Student: What is the starting design, and how does it sit on its target?

Target, a GNAT-family N-acetylglutamate synthase from Mesorhizobium: MNILPSGLAIRRAAAEDIDAMLTIGERADRLFAEHGFPQIAALPPTPRSEFHRFVTDNDAWLALWHDVPAGFAVAGQAAGEYWLKEIAVDPARGRRGVGGALLSTVIDHARAGGASRVFLSTFLDVPFNRPFYERRGFTVIEPESASAGLREQFMREVPPGVDPATRTLMVWHS

Starting minibinder: MTKEEMVEEILERLKGKEGVTPGFLRFVEYRMLEFLDTEDVEEYYSMEPEEVVAAIQEVMAENI

The predicted pose of the binder on its target:
Amino acid sequence: MNILPSGLAIRRAAAEDIDAMLTIGERADRLFAEHGFPQIAALPPTPRSEFHRFVTDNDAWLALWHDVPAGFAVAGQAAGEYWLKEIAVDPARGRRGVGGALLSTVIDHARAGGASRVFLSTFLDVPFNRPFYERRGFTVIEPESASAGLREQFMREVPPGVDPATRTLMVWHS
Amino acid sequence: MTKEEMVEEILERLKGKEGVTPGFLRFVEYRMLEFLDTEDVEEYYSMEPEEVVAAIQEVMAENI
Repeated sequence: MNILPSGLAIRRAAAEDIDAMLTIGERADRLFAEHGFPQIAALPPTPRSEFHRFVTDNDAWLALWHDVPAGFAVAGQAAGEYWLKEIAVDPARGRRGVGGALLSTVIDHARAGGASRVFLSTFLDVPFNRPFYERRGFTVIEPESASAGLREQFMREVPPGVDPATRTLMVWHS
Repeated sequence: MTKEEMVEEILERLKGKEGVTPGFLRFVEYRMLEFLDTEDVEEYYSMEPEEVVAAIQEVMAENI
């Protein structure tokens, strides 16, 4: 079992965490604006009520660094499979192992719930996205070789204005 | 040293290292100036350049 770094805690997200999660996501998206994906930063913020439903309709976790919100993950069922639907780390807290700890938490939850696989989509050629997930057991699947349901979910997760060809589907097997 | 002076020196130390492109340097500069306080930048300043590269690579990968 993995031991969290000193000062890092992860717990299930609750309704009172919504504003902190929105702030983290907004701050994390700003990194994309300056580093190759300005269309992401140009998106309007997700409406609070829409984000609240997203969190409550799925499994969600908040990471805290010395009791300050530092990151979050949202995961749940889609297309008959379990998906990591969102992971975001506050730009000020990234190197503290927050992202890896959140991902491990999602995987452990999925395994404990009986899922044989966990899916996600990410940018194909953004440096280090693939290696981050590959180091943690994920492998690339060509979207064209995936089932229609998986392809539909993959397309749903492509951000507005982003070319689907810049993204890839990945899977972790239990 | 000021935060800005430390960032400039960090960027200089990173130039030419394996995996460091101009885009990587812009990411490091933007993140450190915009999001990190002086204490956080001091942590990077005390690291070997190769350790900084590895740490930043993980930061770049943590959002989907």

Tutor: The structures and binding outcomes here are all computed, with none measured. The 64-residue binder lays its second helix against the target's Arg27 to His35 stretch. Its third helix meets target Arg95 and Arg96, while its fourth helix and tail reach target Val89, Phe128 and Phe132.

Student: What about Phe27→His + Phe35→Leu? In the second helix, Phe27 rests on target Leu31 and His35, and Phe35 on target Arg27, Arg30, Leu31 and Pro91.

Tutor: Computed binding goes down. No reliable pose emerges, so there are no contacts to interpret, and neither change can be singled out.

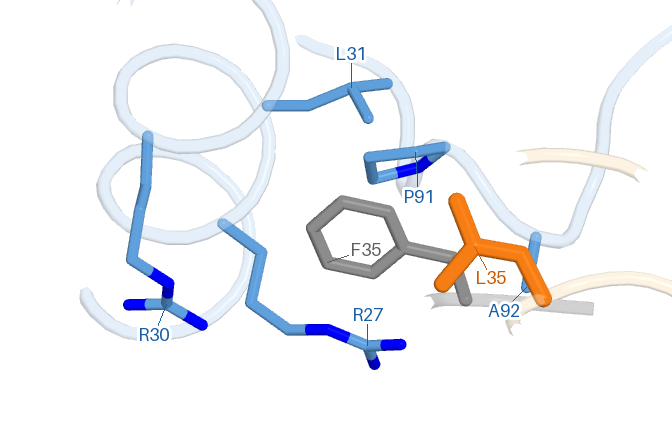
Phe35→Leu near target Arg27, Leu31 and Pro91, with the old side chain gray, the new one orange and target residues blue. Here and below, any dashes link polar atoms that lie close in one sampled model; the text counts only contacts that most of the models share.

Student: And Gly23→Gln + Tyr30→Gly, in the same helix? Gly23 has no steady contact, and Tyr30 leans on target Glu34.

Tutor: This candidate is expected to be a stronger binder and becomes the parent, the design that further changes build on. Gln23 grazes target His35, Gly36 and Phe37, and Gly30 hardly touches anything. Binder Phe27 now reaches target Phe32 and Phe37, so the helix may settle better against these rings.

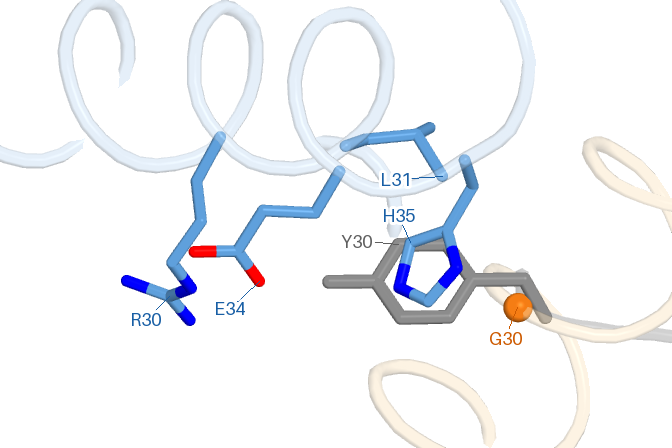
Tyr30→Gly beside target Arg30, Leu31, Glu34 and His35.

Student: How does Arg26→Tyr + Phe35→Leu fare? Arg26 only brushes target His35 and Gly36, while Phe35 has its original contacts.

Tutor: It is expected to be a weaker binder. Tyr26 packs against target His35. Leu35 touches target Leu31, Pro91 and Ala92 but leaves Arg27 and Arg30. Both Leu35 candidates fall short, which suggests a ring suits this position, though neither isolates it.

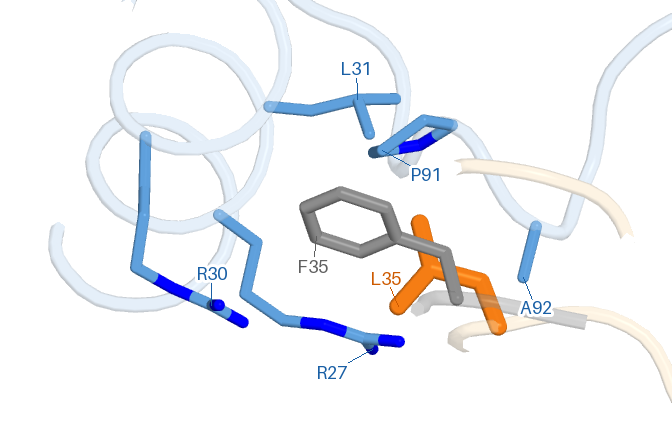
Phe35→Leu among target Arg27, Arg30, Leu31, Pro91 and Ala92.

Student: What does Glu62→Ala do? This fourth-helix glutamate lies against target Val89, Gly99 and Phe132, hydrogen bonding to the Gly99 backbone.

Tutor: Computed binding goes down. Ala62 keeps only target Val89. A carboxylate accepts hydrogen bonds from backbone amides, and a methyl group probably cannot replace that anchor.

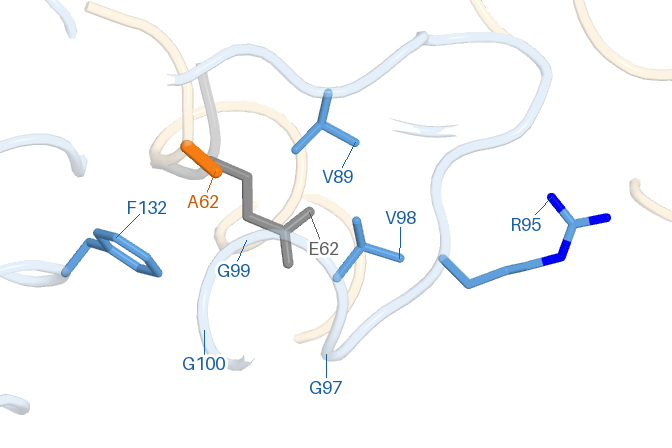
Glu62→Ala near target Val89, Gly99 and Phe132.

Student: Suppose we take Phe35→Tyr + Ile64→Gln. Phe35 sits as before. The terminal Ile64 packs against target Ile87, Thr122 and Tyr133 and pairs backbones with Ile87.

Tutor: Computed binding goes up, and both changes carry forward. Tyr35 keeps most of the ring's packing and adds a hydrogen bond to the target's Arg27 backbone. Gln64 retains the backbone pairing and meets target Asn129. Either the hydroxyl or the more polar tail could be responsible.

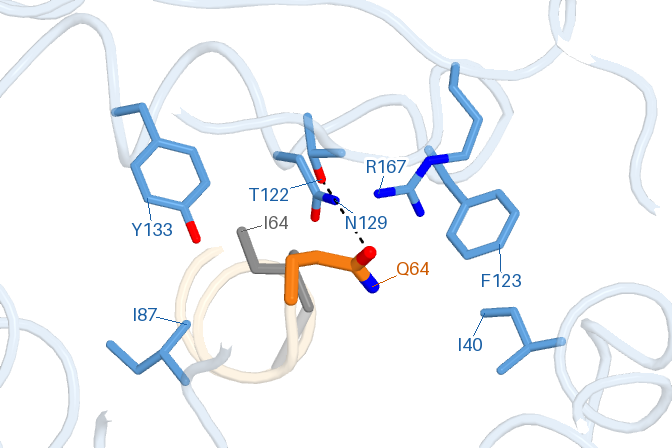
Ile64→Gln near target Ile87, Thr122, Asn129 and Tyr133.

Student: What about Arg26→Phe + Asn63→His? Arg26 still makes little contact. Asn63, in the tail, nestles against target Ala28, Phe32, Ala88 and Val89, hydrogen bonding to the Val89 backbone.

Tutor: The pair is expected to make a weaker binder. Phe26 rests on target His35. His63 hydrogen bonds to target Asp29 and lets go of Ala88 and Val89, which may be the cost.

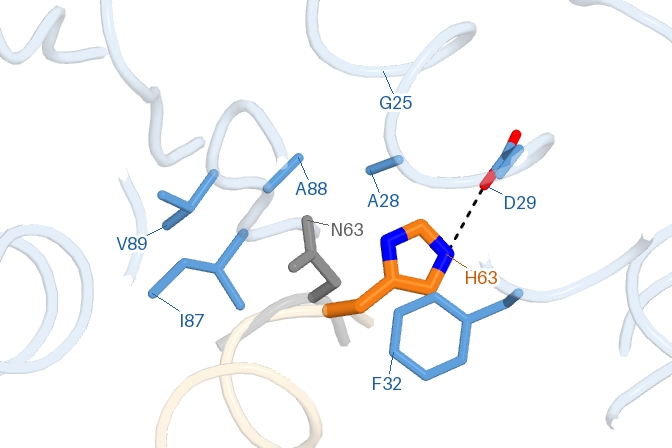
Asn63→His near target Ala28, Asp29, Phe32 and Val89.

Student: And Asn63→His alone, from those same contacts?

Tutor: Computed binding goes down sharply. His63 again trades target Val89 for Asp29, so the ring seems a poor substitute for the small amide. The milder drop with Phe26 present suggests that Phe26 helps.

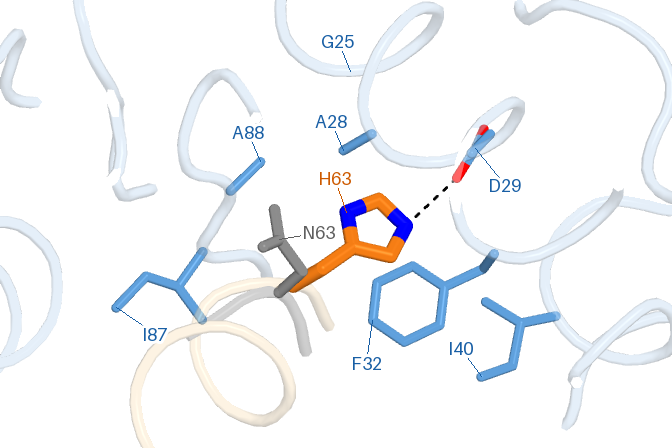
Asn63→His beside target Ala28, Asp29, Phe32 and Ala88.

Student: What happens with Asn63→Leu + Gln64→Glu? Asn63 holds the target's Val89 backbone, and Gln64 contacts target Ile87 and Asn129.

Tutor: Computed binding stays about level, so the parent stays. Leu63 packs against target Ala28, Phe32, Val89 and Pro91 without the hydrogen bond. Glu64 leaves target Ile87, but hydrogen bonds to Thr122 and Asn129 and forms a salt bridge with Arg167. Gains and losses may cancel.

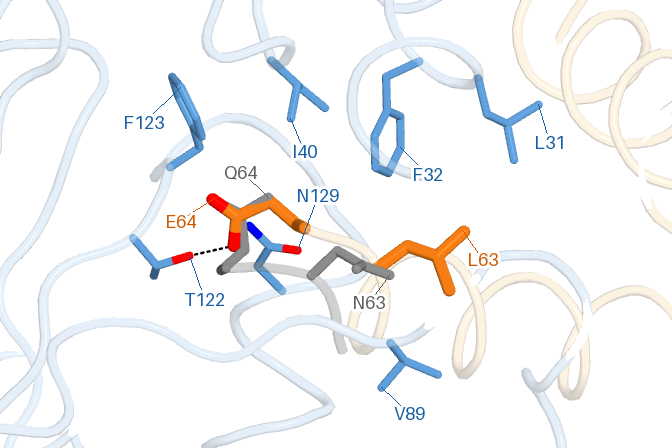
Asn63→Leu + Gln64→Glu near target Phe32, Val89, Thr122 and Asn129.

Student: How about Glu43→Lys + Gln64→Phe? Glu43, in the third helix, forms salt bridges with target Arg95 and Arg96, and Gln64 pairs with target Ile87.

Tutor: A weaker binder is expected. Phe64 finds target Phe32, Ile40 and Phe123 but loses the Ile87 pairing. Lys43 puts a positive charge beside target Arg96, so repulsion plausibly contributes.

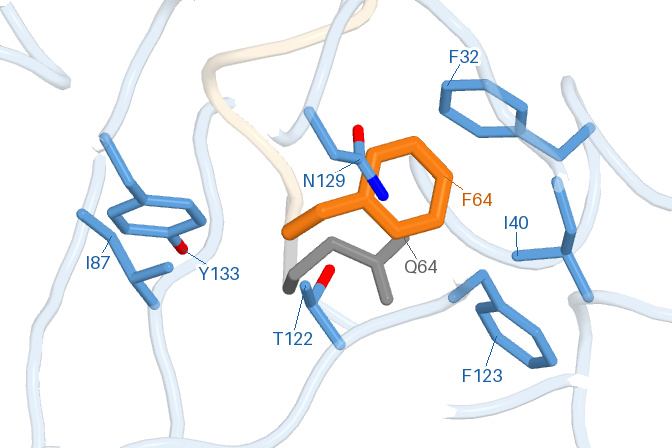
Gln64→Phe among target Phe32, Ile40, Ile87 and Phe123.

Student: And Tyr44→Lys + Glu62→Lys? Third-helix Tyr44 lies against target Arg95, and Glu62 bonds to target Gly99.

Tutor: Computed binding goes down steeply, and the pose is too uncertain to read. Lysine could repel target Arg95 and cannot accept the Gly99 hydrogen bond, but both explanations are inferences.

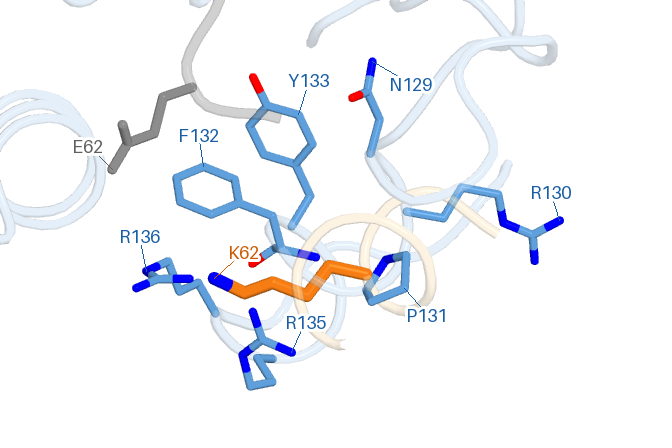
Glu62→Lys near target Phe132, Arg135 and Arg136, with the variant laid onto the parent's pose.

Student: What of Gln57→Ala, where the fourth helix touches target Phe128?

Tutor: It is expected to be a weaker binder. Ala57 still touches target Phe128, so the local contacts explain little. Farther away, Tyr35 loses its hydrogen bond and Tyr44 leaves target Arg95, perhaps reflecting a small change in seating.

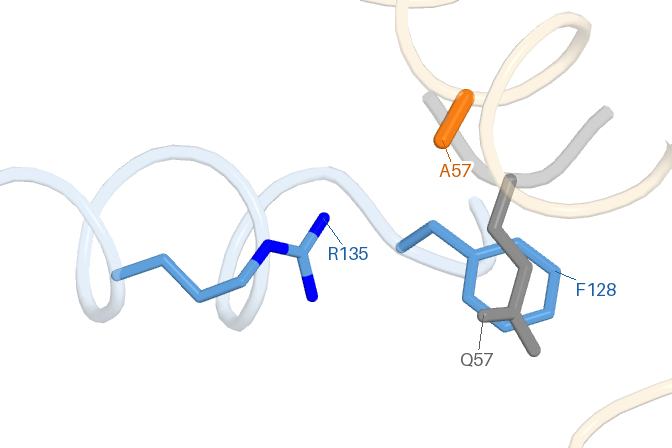
Gln57→Ala with target Phe128 and Arg135.

Student: What about Glu43→Arg + Asn63→Gly? Glu43 pairs with target Arg95 and Arg96, and Asn63 sits by target Phe32 and Val89.

Tutor: This is expected to be a much weaker binder. Arg43 faces the like charge of target Arg96, and Gly63 only skims target Ala28 and Phe32. Repulsion and the missing side chain could both matter.

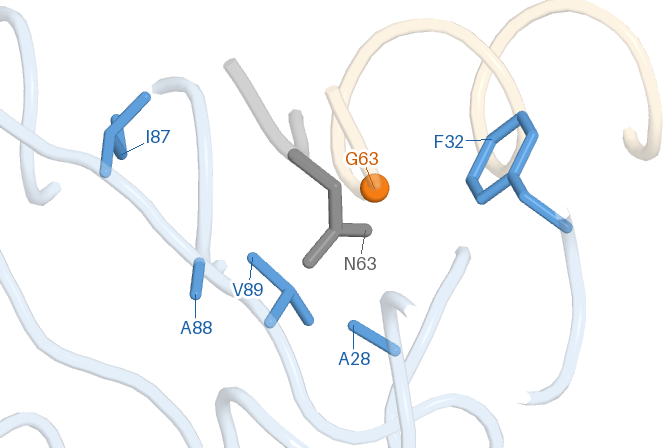
Asn63→Gly near target Ala28, Phe32, Ala88 and Val89.

Student: And Asn63→Phe + Gln64→Tyr, replacing the tail residues that bond to target Val89 and Ile87?

Tutor: Computed binding goes down a long way. Phe63 touches target Phe32 and takes over the Ile87 backbone pairing, while Tyr64 barely reaches target Pro159 and Arg167. The rings seem to push the tail out of register.

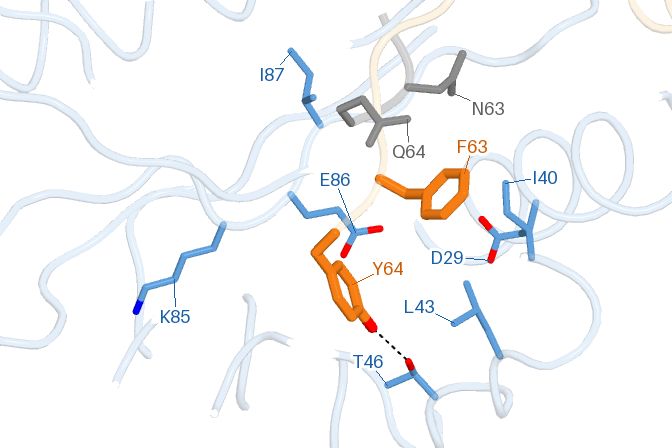
Asn63→Phe + Gln64→Tyr near target Asp29, Glu86 and Ile87, with the old binder laid onto the new pose.

Student: How does Met47→Tyr + Glu58→Tyr do? Met47, in a loop, lies on target Arg95. Fourth-helix Glu58 touches target Phe132 and forms a salt bridge with Arg136.

Tutor: A far weaker binder is expected. Tyr47 scarcely touches target Arg95, and Tyr58 keeps Phe132 but has no charge to offer Arg136. Either loss could account for it.

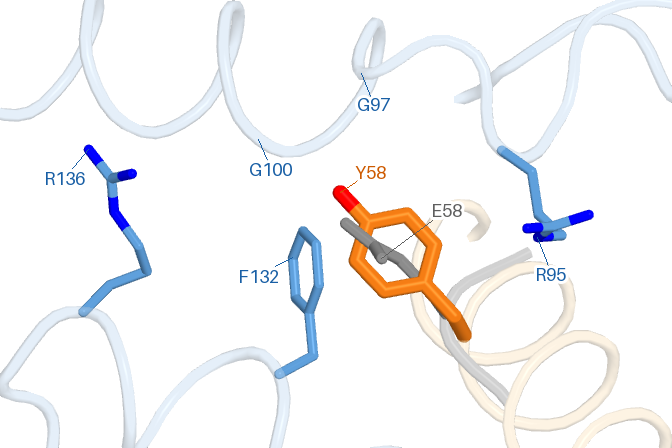
Glu58→Tyr near target Phe132 and Arg136.

Student: What about Gln23→Leu + Phe27→Met? Gln23 now rests on target Phe37, and Phe27 on target Leu31, Phe32 and Phe37.

Tutor: Computed binding goes down markedly, and the pose shifts. Leu23 extends to target Gly36 and Pro127. Met27 leaves target Leu31 and Phe37 for His35, Gly36 and Phe128. A flexible chain may locate the helix less well than a flat ring.

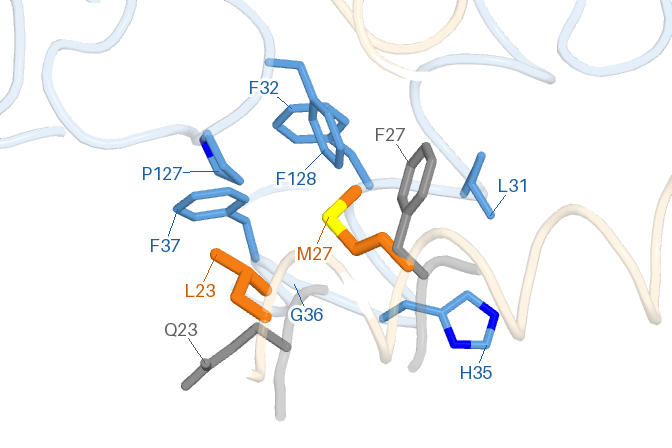
Gln23→Leu + Phe27→Met near target Leu31, Phe32, His35, Phe37 and Phe128.

Student: And Arg26→Phe + Ala61→Gly? Arg26 grazes target His35 and Gly36, and fourth-helix Ala61 touches target Phe132.

Tutor: This candidate is expected to be a stronger binder and becomes the parent. Phe26 packs against target His35, while Gly61 makes only faint contact with target Asn129, Phe132 and Tyr133. A benefit from the ring fits the His63 comparison, though glycine may also help the tail settle.

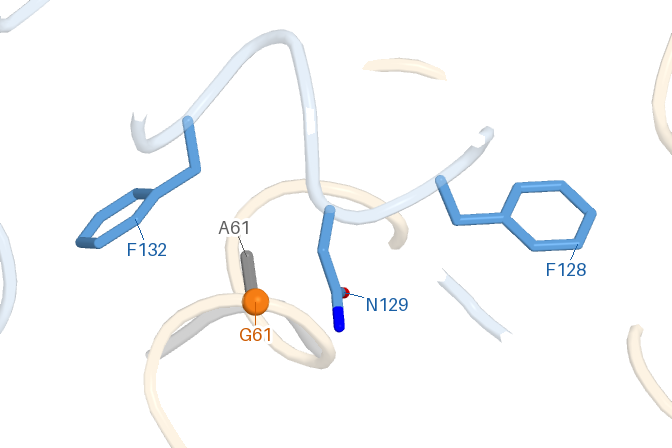
Ala61→Gly beside target Phe128, Asn129 and Phe132.

Student: What does Phe27→Ile do, where the ring meets target Leu31, Phe32 and Phe37?

Tutor: Computed binding goes down heavily. Ile27 keeps those neighbors and adds target His35 and Phe128, but binder Asp40 and Glu43 lose their salt bridges to target Arg96. The branched side chain may seat the binder differently, so touching more residues need not help.

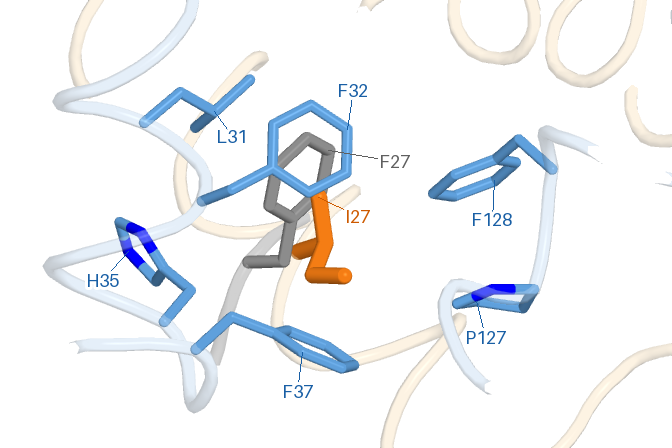
Phe27→Ile among target Leu31, Phe32, His35, Phe37 and Phe128.

Student: And Phe27→His alone, against the same target Leu31, Phe32 and Phe37?

Tutor: Computed binding goes up, making this the parent. His27 has the same neighbors, so the contacts don't explain the gain, though a smaller flat ring may fit better. Its earlier setback came alongside Leu35 and on a different parent.

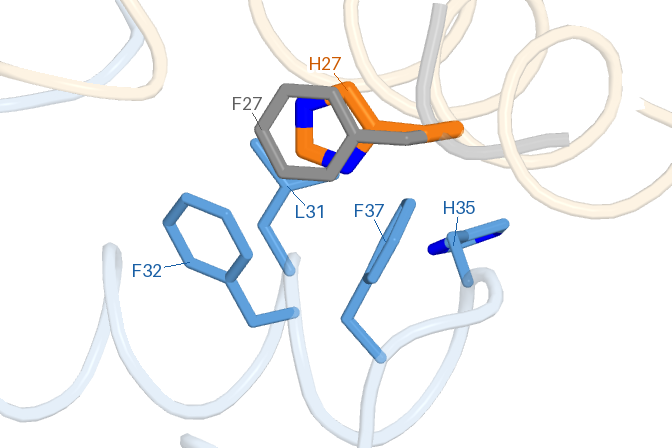
Phe27→His with target Leu31, Phe32, His35 and Phe37.

Student: What about Asn63→Leu + Gln64→Asp? Asn63 now hydrogen bonds to target Val89 and Asn129, and Gln64 pairs with target Ile87 and touches Tyr133.

Tutor: It is expected to be a much weaker binder. Leu63 packs against target Ala28, Phe32 and Pro91, and Asp64 hydrogen bonds to target Thr122 and Tyr133. The Val89 and Ile87 bonds disappear. Unlike Glu64, the shorter acid makes no salt bridge with target Arg167 to compensate, although the parent also differs.

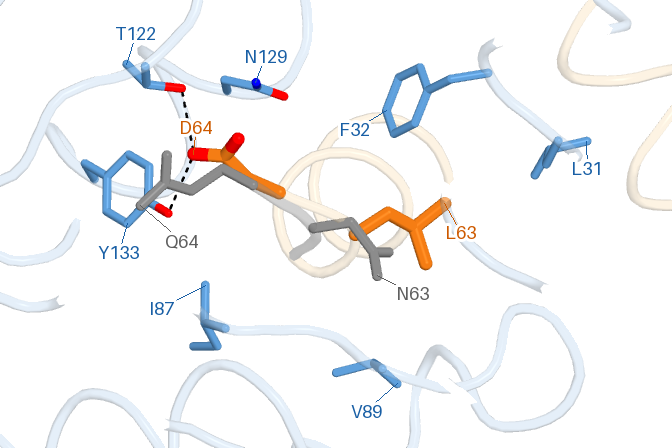
Asn63→Leu + Gln64→Asp near target Phe32, Ile87, Val89, Thr122 and Tyr133.

Student: Which design comes out best overall?

Tutor: The one carrying Gly23→Gln + Arg26→Phe + Phe27→His + Tyr30→Gly + Phe35→Tyr + Ala61→Gly + Ile64→Gln. It is expected to be a far stronger binder than the start, and its interface is confidently predicted.

Its sequence: MTKEEMVEEILERLKGKEGVTPQFLFHVEGRMLEYLDTEDVEEYYSMEPEEVVAAIQEVMGENQ

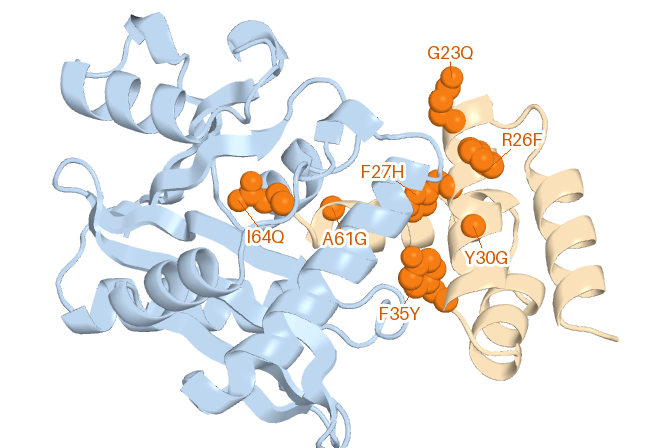
The final complex, with the target pale blue, the binder pale orange and side chains that differ from the start as orange spheres.

Student: So what does this target want from a binder?

Tutor: The predictions favor rings along the binder's second helix: Phe26 on target His35, His27 against target Leu31, Phe32 and Phe37, and Tyr35 reaching the target's Arg27 backbone. They favor acids at binder positions 40, 43 and 58, facing target Arg95, Arg96, Arg135 and Arg136, with Tyr44 against Arg95 and Gln57 retained. At the binder's end, they favor Glu62, Asn63 and Gln64, hydrogen bonding to the target's backbone at Gly99, Val89 and Ile87.

They disfavor isoleucine at binder position 27, alanine at 57 or 62, and histidine at 63. On evidence from paired changes only, they also argue against methionine at 27, leucine at 35, positive charges at 43, 44 or 62, glycine at 63, and bulky rings in the tail.